Minibinder variants against a Rhodobacterales HTH gntR-type domain-containing protein

Target sequence: MNLPSSGRDDVRRTNADDVFGVLRDEIVSLDLIPGTKLSEADLARRFGVSRQPVREALIRLNHQRLVLVRPQQATVVCKISAKDILHSRFVRIAVEVEVARLACRNVTDRDLNALQHNLDKQEKAVEATDYRRFHTLDYRFHRLLCIAARAELIYRTVAESKQYVERICLLELAIPERFATTYQDHKAIFAALVERNSCEMEALLRVHLARLNGTLQSVRAQNPEFFDD

Starting binder: MLERLIERFRFFMGEPISRRARRLDREFERARSEGEMIRLIDAALEAAKKDDKRFAQDLEEFLQFLRIYFGDDFLDRARRE

The two are predicted to dock like this:
Amino acid sequence: MNLPSSGRDDVRRTNADDVFGVLRDEIVSLDLIPGTKLSEADLARRFGVSRQPVREALIRLNHQRLVLVRPQQATVVCKISAKDILHSRFVRIAVEVEVARLACRNVTDRDLNALQHNLDKQEKAVEATDYRRFHTLDYRFHRLLCIAARAELIYRTVAESKQYVERICLLELAIPERFATTYQDHKAIFAALVERNSCEMEALLRVHLARLNGTLQSVRAQNPEFFDD
Amino acid sequence: MLERLIERFRFFMGEPISRRARRLDREFERARSEGEMIRLIDAALEAAKKDDKRFAQDLEEFLQFLRIYFGDDFLDRARRE
């Protein structure tokens, strides 16, 4: 037994889910960069599984446009689509503006406490220049806003489109001071929520999410080989 | 209550969910109480402190999320189950 652990046998019965999750994480984090060829045989060997769960995982990744699966051709990691990123931004703005309106109406002291706790950790991550920690805290901040809105499932609808945004956000990490700007945006958004000022919160969110345009242009200019268009 | 906690774990760990978080989530399928779930998280946290600081931080933040939303003494009560 080369994988003994407290849950080893149960984990193997959902092998397609494991392969999918690991590969998605690697694509999104740019451990597997756009254009990387993925072999079912190599992946089956790497994961210690048959080819069937690998094929199932690759089909799911293809449906999410993270890989391109074609008959008799190597599966490849998709390039970043600027069009898909702009579509994701449109969806995020529409959803997060409504989340802001609902949050201003529904927020509780517990919600404010959780958001403040997250912001305190964001500050520490900025001070430590801890890019990956800040990225995690950023996502949690936006999810906590959905909780405050009593609309947590709405964020799940956006999450499937986020894979392209995650890759350009990671490439943006090479740009100093982006964390401080994003952190200041979050502080301002939180202050508007404390005041239950939905108009101000919406305006701040639109500015915050619009920064993606500048990020996209900058990242594409510096990494044209990663982009489709 | 246990199902609700498991759903909160999945939501909190986010998407994409890490391999270690996914393994821990699967162990929750065998838990029969909130106490068992919390003890599994405690064990995973201690292991992560040794070799995966980011996962350890994620688990610590989840435990703090539970204190905020379920009460300051919730974890202590659950651990005694």

All structures and binding outcomes here were computed predictions, and none came from an experiment.

The first variant made the swap P16→K at a binder loop proline that grazed target D25 and E166. Against the target, it was predicted to perform far worse than the starting design, which remained the incumbent. No reliable pose emerged. The loop may have needed proline's rigidity, or lysine may have been repelled by nearby target arginines.

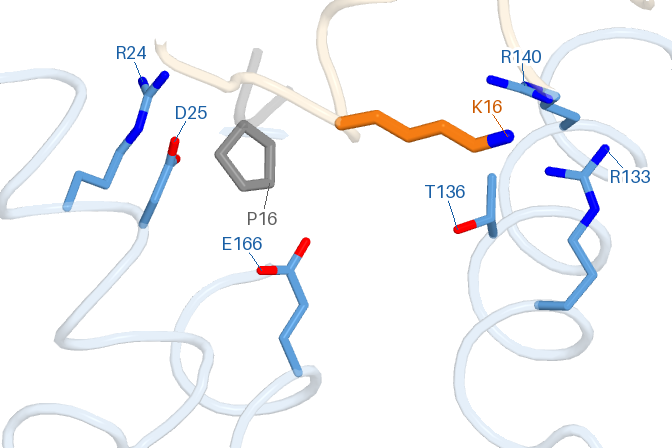
P16→K laid onto the earlier pose near target D25 and E166, with the old side chain gray, the new one orange and target residues blue. Dashes in these pictures mark polar contacts in a single prediction; the text goes by what most predictions agree on, which may be fewer bonds.

P16→S came with R22→Y, in the binder's second helix, where R22 lay against target G21 and formed a salt bridge with D25, close to the like-charged R24. In summary, the pair was a predicted setback and was dropped. The binder shifted, S16 brushed D25, and Y22 rested on target R13 and hydrogen-bonded to its backbone. Losing either the proline or the salt bridge could have been responsible.

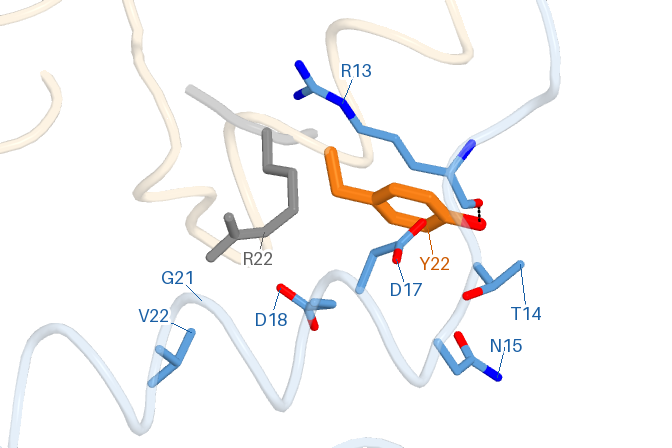
R22→Y near target R13, D18 and G21.

E7→A and M13→I changed the binder's first helix, where E7 skimmed target R156 and M13 skimmed R140 and R143. In the model, the swaps appeared to leave the binder worse at binding, and neither was kept. The complex could not be placed with confidence, which such faint original contacts did little to explain.

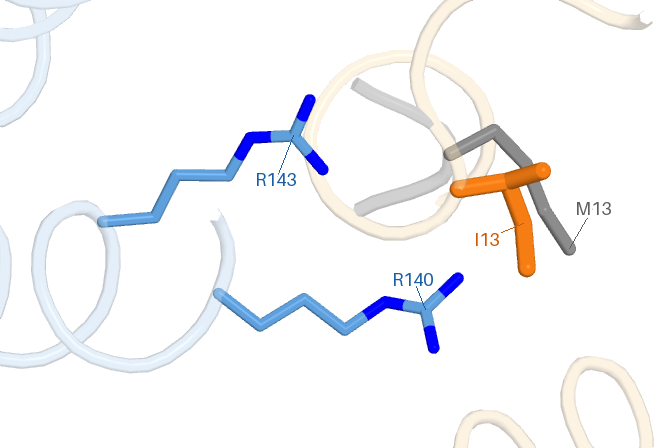
M13→I beside target R140 and R143.

I17→F altered a loop residue at the edge of target D25. It came with Y69→F in the fourth helix, where the tyrosine lay against target R110, D111, A114 and I147 and hydrogen-bonded to D111. Together they sharply reduced predicted binding and were discarded. No dependable pose remained. Phenylalanine lacks the hydroxyl for that hydrogen bond, though added bulk in the loop could also have hurt.

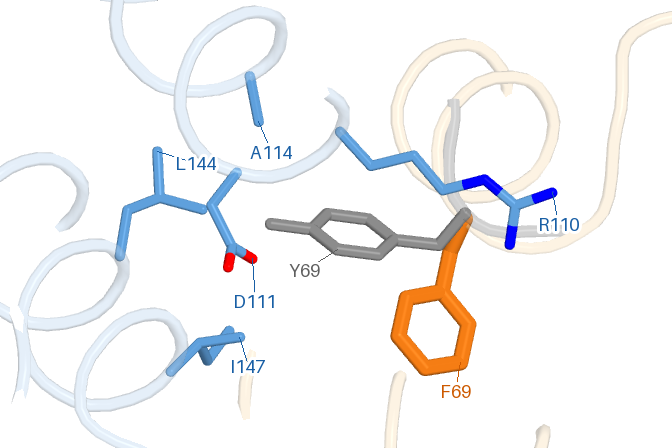
Y69→F laid onto the earlier pose near target R110, D111, A114 and I147.

R26→E and R30→Q removed positive charge from the second helix. Binder R26 grazed target T14 and D18, while R30 had no lasting contact. Predicted affinity worsened greatly, so the incumbent stayed. The binding mode became uncertain, perhaps because the new glutamate faced an acidic stretch of the target, although neither swap was tested alone.

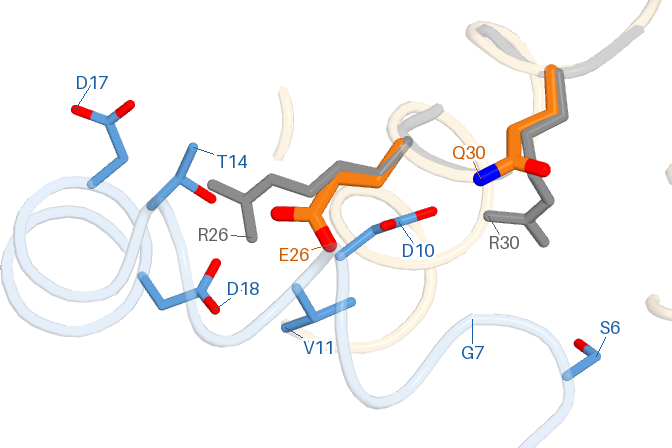
R26→E and R30→Q laid onto the earlier pose near target T14, D17 and D18.

F12→Y added a hydroxyl to a first-helix ring that rested on target R140. This variant was predicted to perform better against the target and became the incumbent. In a shifted pose, Y12 stayed on R140 and gained a backbone hydrogen bond with target R143, while binder R22 met target D18. Tyrosine probably suited this charged surface by keeping the flat ring and adding a polar tip.

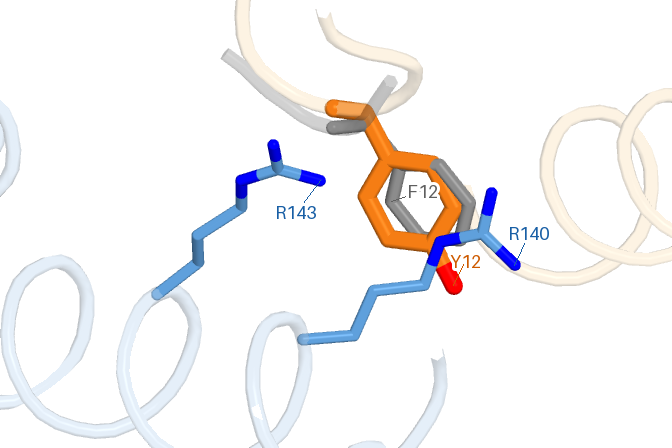
F12→Y beside target R140 and R143.

Y69→E replaced the tyrosine that hydrogen-bonded to target D111 and leaned against A114 and I147. The computed result was a large setback, and the tyrosine stayed. The model found no convincing pose. Glutamate likely both gave up the ring's packing and put a negative charge beside D111.

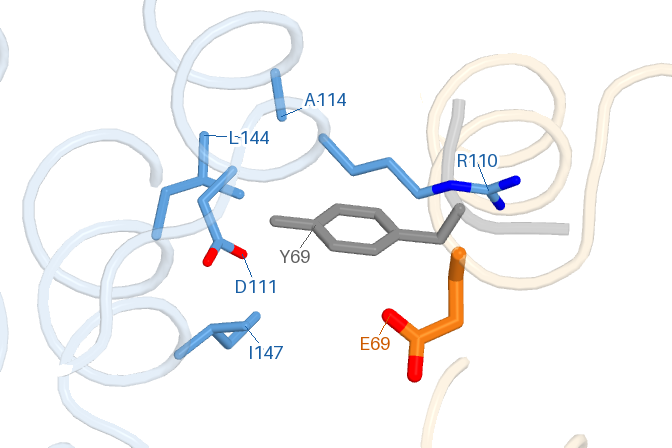
Y69→E laid onto the earlier pose near target D111, A114 and I147.

R4→S and R8→A trimmed the first helix, where R4 made no consistent contact and R8 formed a salt bridge with target E152. The modelled binder appeared no better or worse at binding, and the incumbent was retained. Neither new residue held a contact. As the pose moved, binder E15 paired with target R24 and backbone hydrogen bonds rearranged around R140 and R143, possibly offsetting the lost bridge.

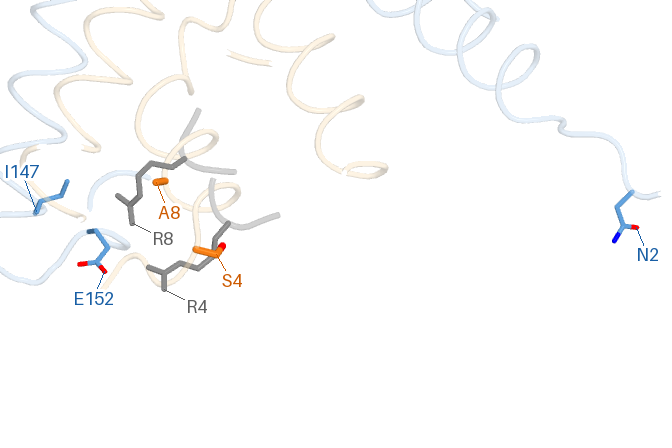
R8→A and R4→S with target N2, I147 and E152.

E7→D and E61→D shortened two acidic side chains. E7 had no stable contact by then, while E61, in the fourth helix, formed salt bridges with target K121, R133 and R140. The pair boosted predicted binding and was carried forward. D61 kept those bridges, and D7 sat near the like-charged target E152. The binder shifted, its G14 and E15 gaining backbone hydrogen bonds with target R143 as Y12 switched its own to R140. A shorter acid may have seated the helix more snugly in the basic cluster, but its share of the gain was not isolated.

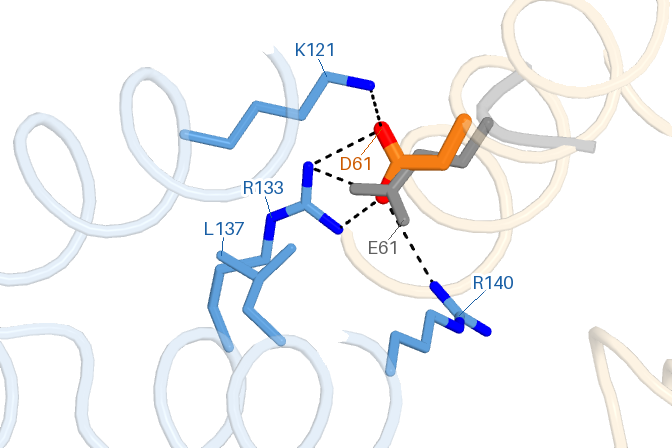
E61→D among target K121, R133 and R140.

E29→K reversed a second-helix charge that brushed target V11 and R13, and Y69→D replaced the ring hydrogen-bonded to target D111. Computed affinity fell steeply, and both were dropped. No trustworthy pose was found. As with glutamate, an acid beside D111 was a plausible cause, though K29 may have contributed.

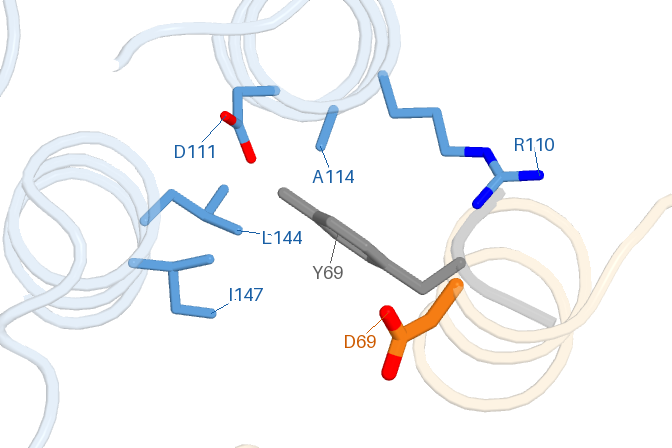
Y69→D laid onto the earlier pose near target D111, A114 and I147.

I17→T put a small polar residue in place of the loop isoleucine that just reached target D25. The variant was predicted to perform worse than the incumbent and was set aside. T17 only skimmed target G21 and D25. In the shifted pose, binder G14 and E15 lost their backbone bonds with R143, and P16 left target Y139. Isoleucine may therefore have mattered mainly for the loop's shape.

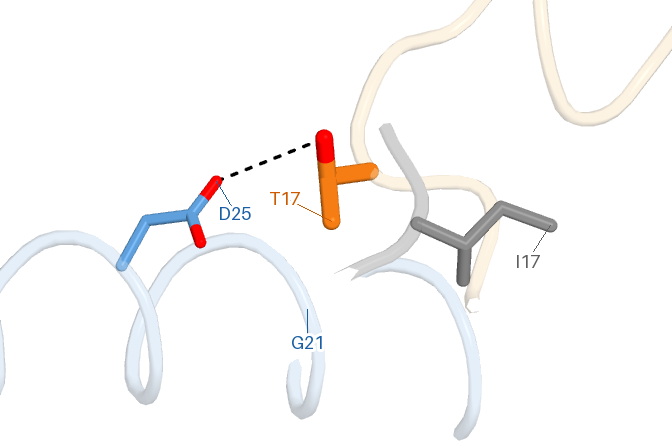
I17→T near target G21 and D25, with the old binder laid onto the new pose.

E27→K changed a second-helix residue with no regular target contact, and D61→F replaced the acid bridging target K121, R133 and R140. Overall this was a severe predicted setback, and neither swap survived. The model could not settle on a pose, most likely because phenylalanine could not balance the basic cluster, although K27 also added positive charge.

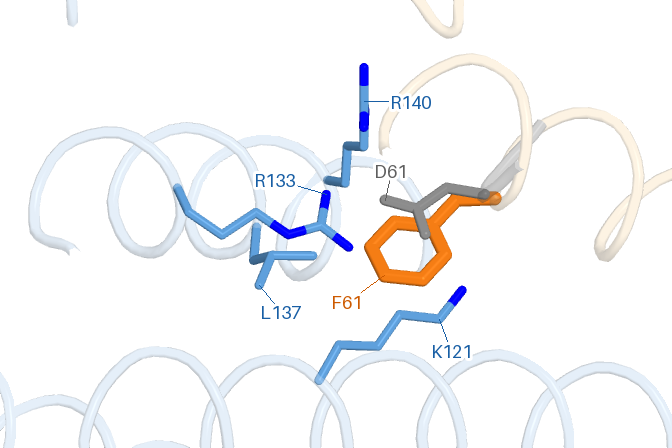
D61→F laid onto the earlier pose among target K121, R133 and R140.

E29→D shortened the acid grazing target V11 and R13, while F65→L shrank a fourth-helix residue nestled against target L144 and I147. In the model, the binder appeared better at binding, and this variant became the incumbent. D29 had no persistent contact, and L65 only lightly met A114 and L144. The pose shifted, bringing binder R8 against I147, Y12 against L144 and Y69 against D111, while G14 and E15 lost their bonds with R143. Leucine may have made room for its neighbours, though D29 could have shared the credit.

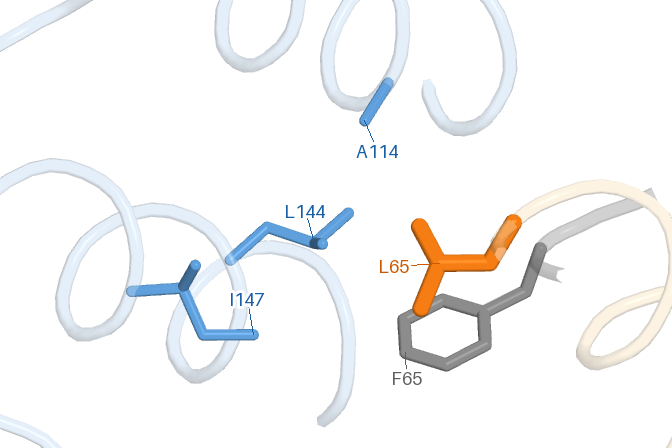
F65→L near target A114, L144 and I147.

E15→D shortened the loop acid paired with target R24, and L65→M replaced the leucine brushing A114 and L144. The swaps reduced predicted binding and were not kept. D15 lost the salt bridge, M65 held no steady contact, and binder Y12 slipped off L144 as the pose changed. Aspartate may have been too short, or methionine too flexible.

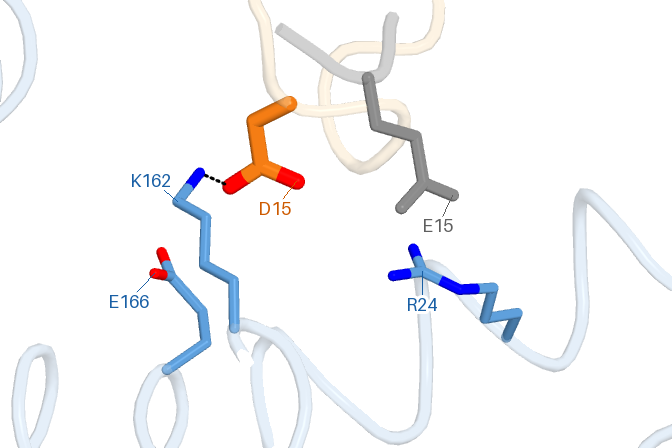
E15→D near target R24, K162 and E166, with the old binder laid onto the new pose.

D61→W placed a large ring where the aspartate bridged target K121, R133 and R140. Predicted affinity worsened drastically, and D61 stayed. No credible pose remained. This lone swap suggested that the site needed negative charge, had little room for bulk, or both.

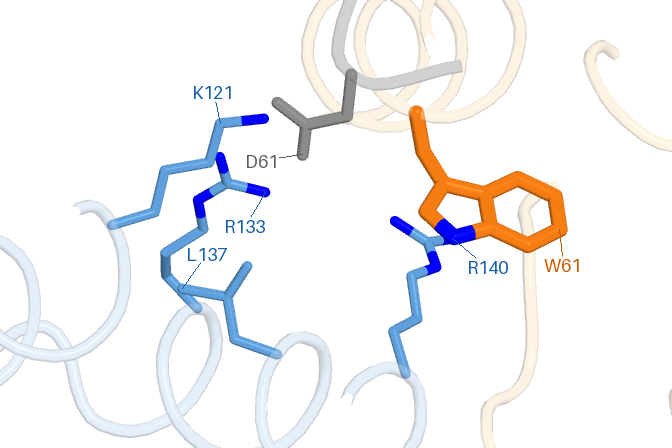
D61→W laid onto the earlier pose among target K121, R133 and R140.

R8→Q neutralized the arginine that lay against target I147 and paired with E152, and D61→E restored the longer acid at the basic cluster. The variant was predicted to perform far worse than the incumbent and was dropped. Q8 hydrogen-bonded to E152, while E61 bridged R133 and R140 but missed K121. The binder shifted, losing the contact of Y12 with L144, its backbone bond with R140, and the E15 bridge to R24. Both E61 and the loss of R8 had been tolerated earlier, so their effects probably depended on the surrounding residues.

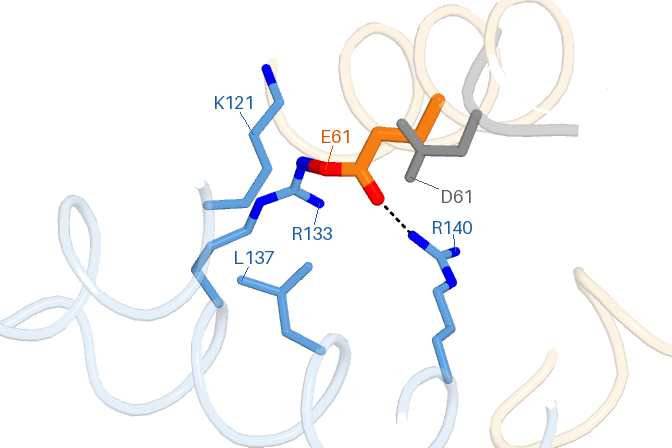
D61→E among target K121, R133 and R140.

I68→A cut back a fourth-helix side chain that rested against target N113, A114 and H117. The predicted outcome was a major setback, leaving the incumbent in place. The pose became unreliable, probably because alanine was too small to cover that surface.

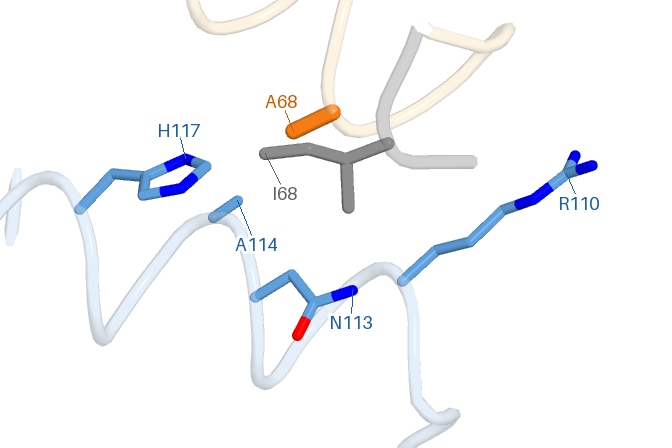
I68→A near target N113, A114 and H117.

The best design carried E7→D, F12→Y, E29→D, E61→D and F65→L. It was predicted to bind far better than the start, with a confidently modelled interface.

Final binder: MLERLIDRFRFYMGEPISRRARRLDREFDRARSEGEMIRLIDAALEAAKKDDKRFAQDLEDFLQLLRIYFGDDFLDRARRE

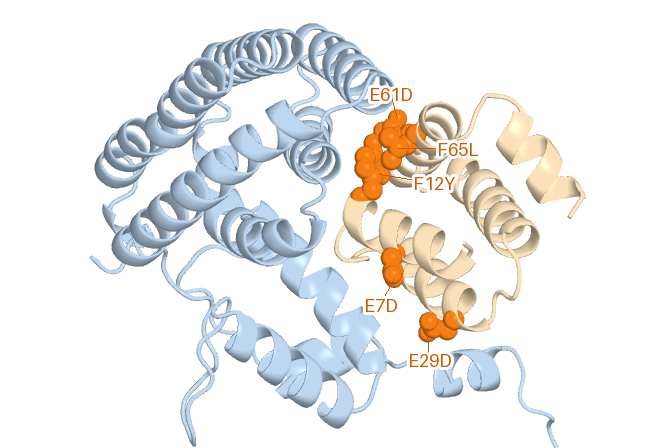
The final complex, with the target pale blue, the binder pale orange and side chains that differ from the start shown as orange spheres.

The predictions favored acidic binder residues facing the target's basic cluster: D61, in the best design, bridged K121, R133 and R140, and D58 also engaged both arginines. They favored a bulky hydrophobe at binder position 68 against target N113, A114 and H117, and tyrosine at 69 to combine packing with a hydrogen bond to D111. On the first helix, F11 lay against target R143 through Y155, and tyrosine outdid phenylalanine at 12 beside R140. Leucine at 65 and glutamate at 15 belonged to the best combination, though neither was tested alone.

The predictions disfavored aromatics at 61, acids at 69 and alanine at 68. They also argued against replacing P16 or I17 in the loop, however light those residues' contacts looked.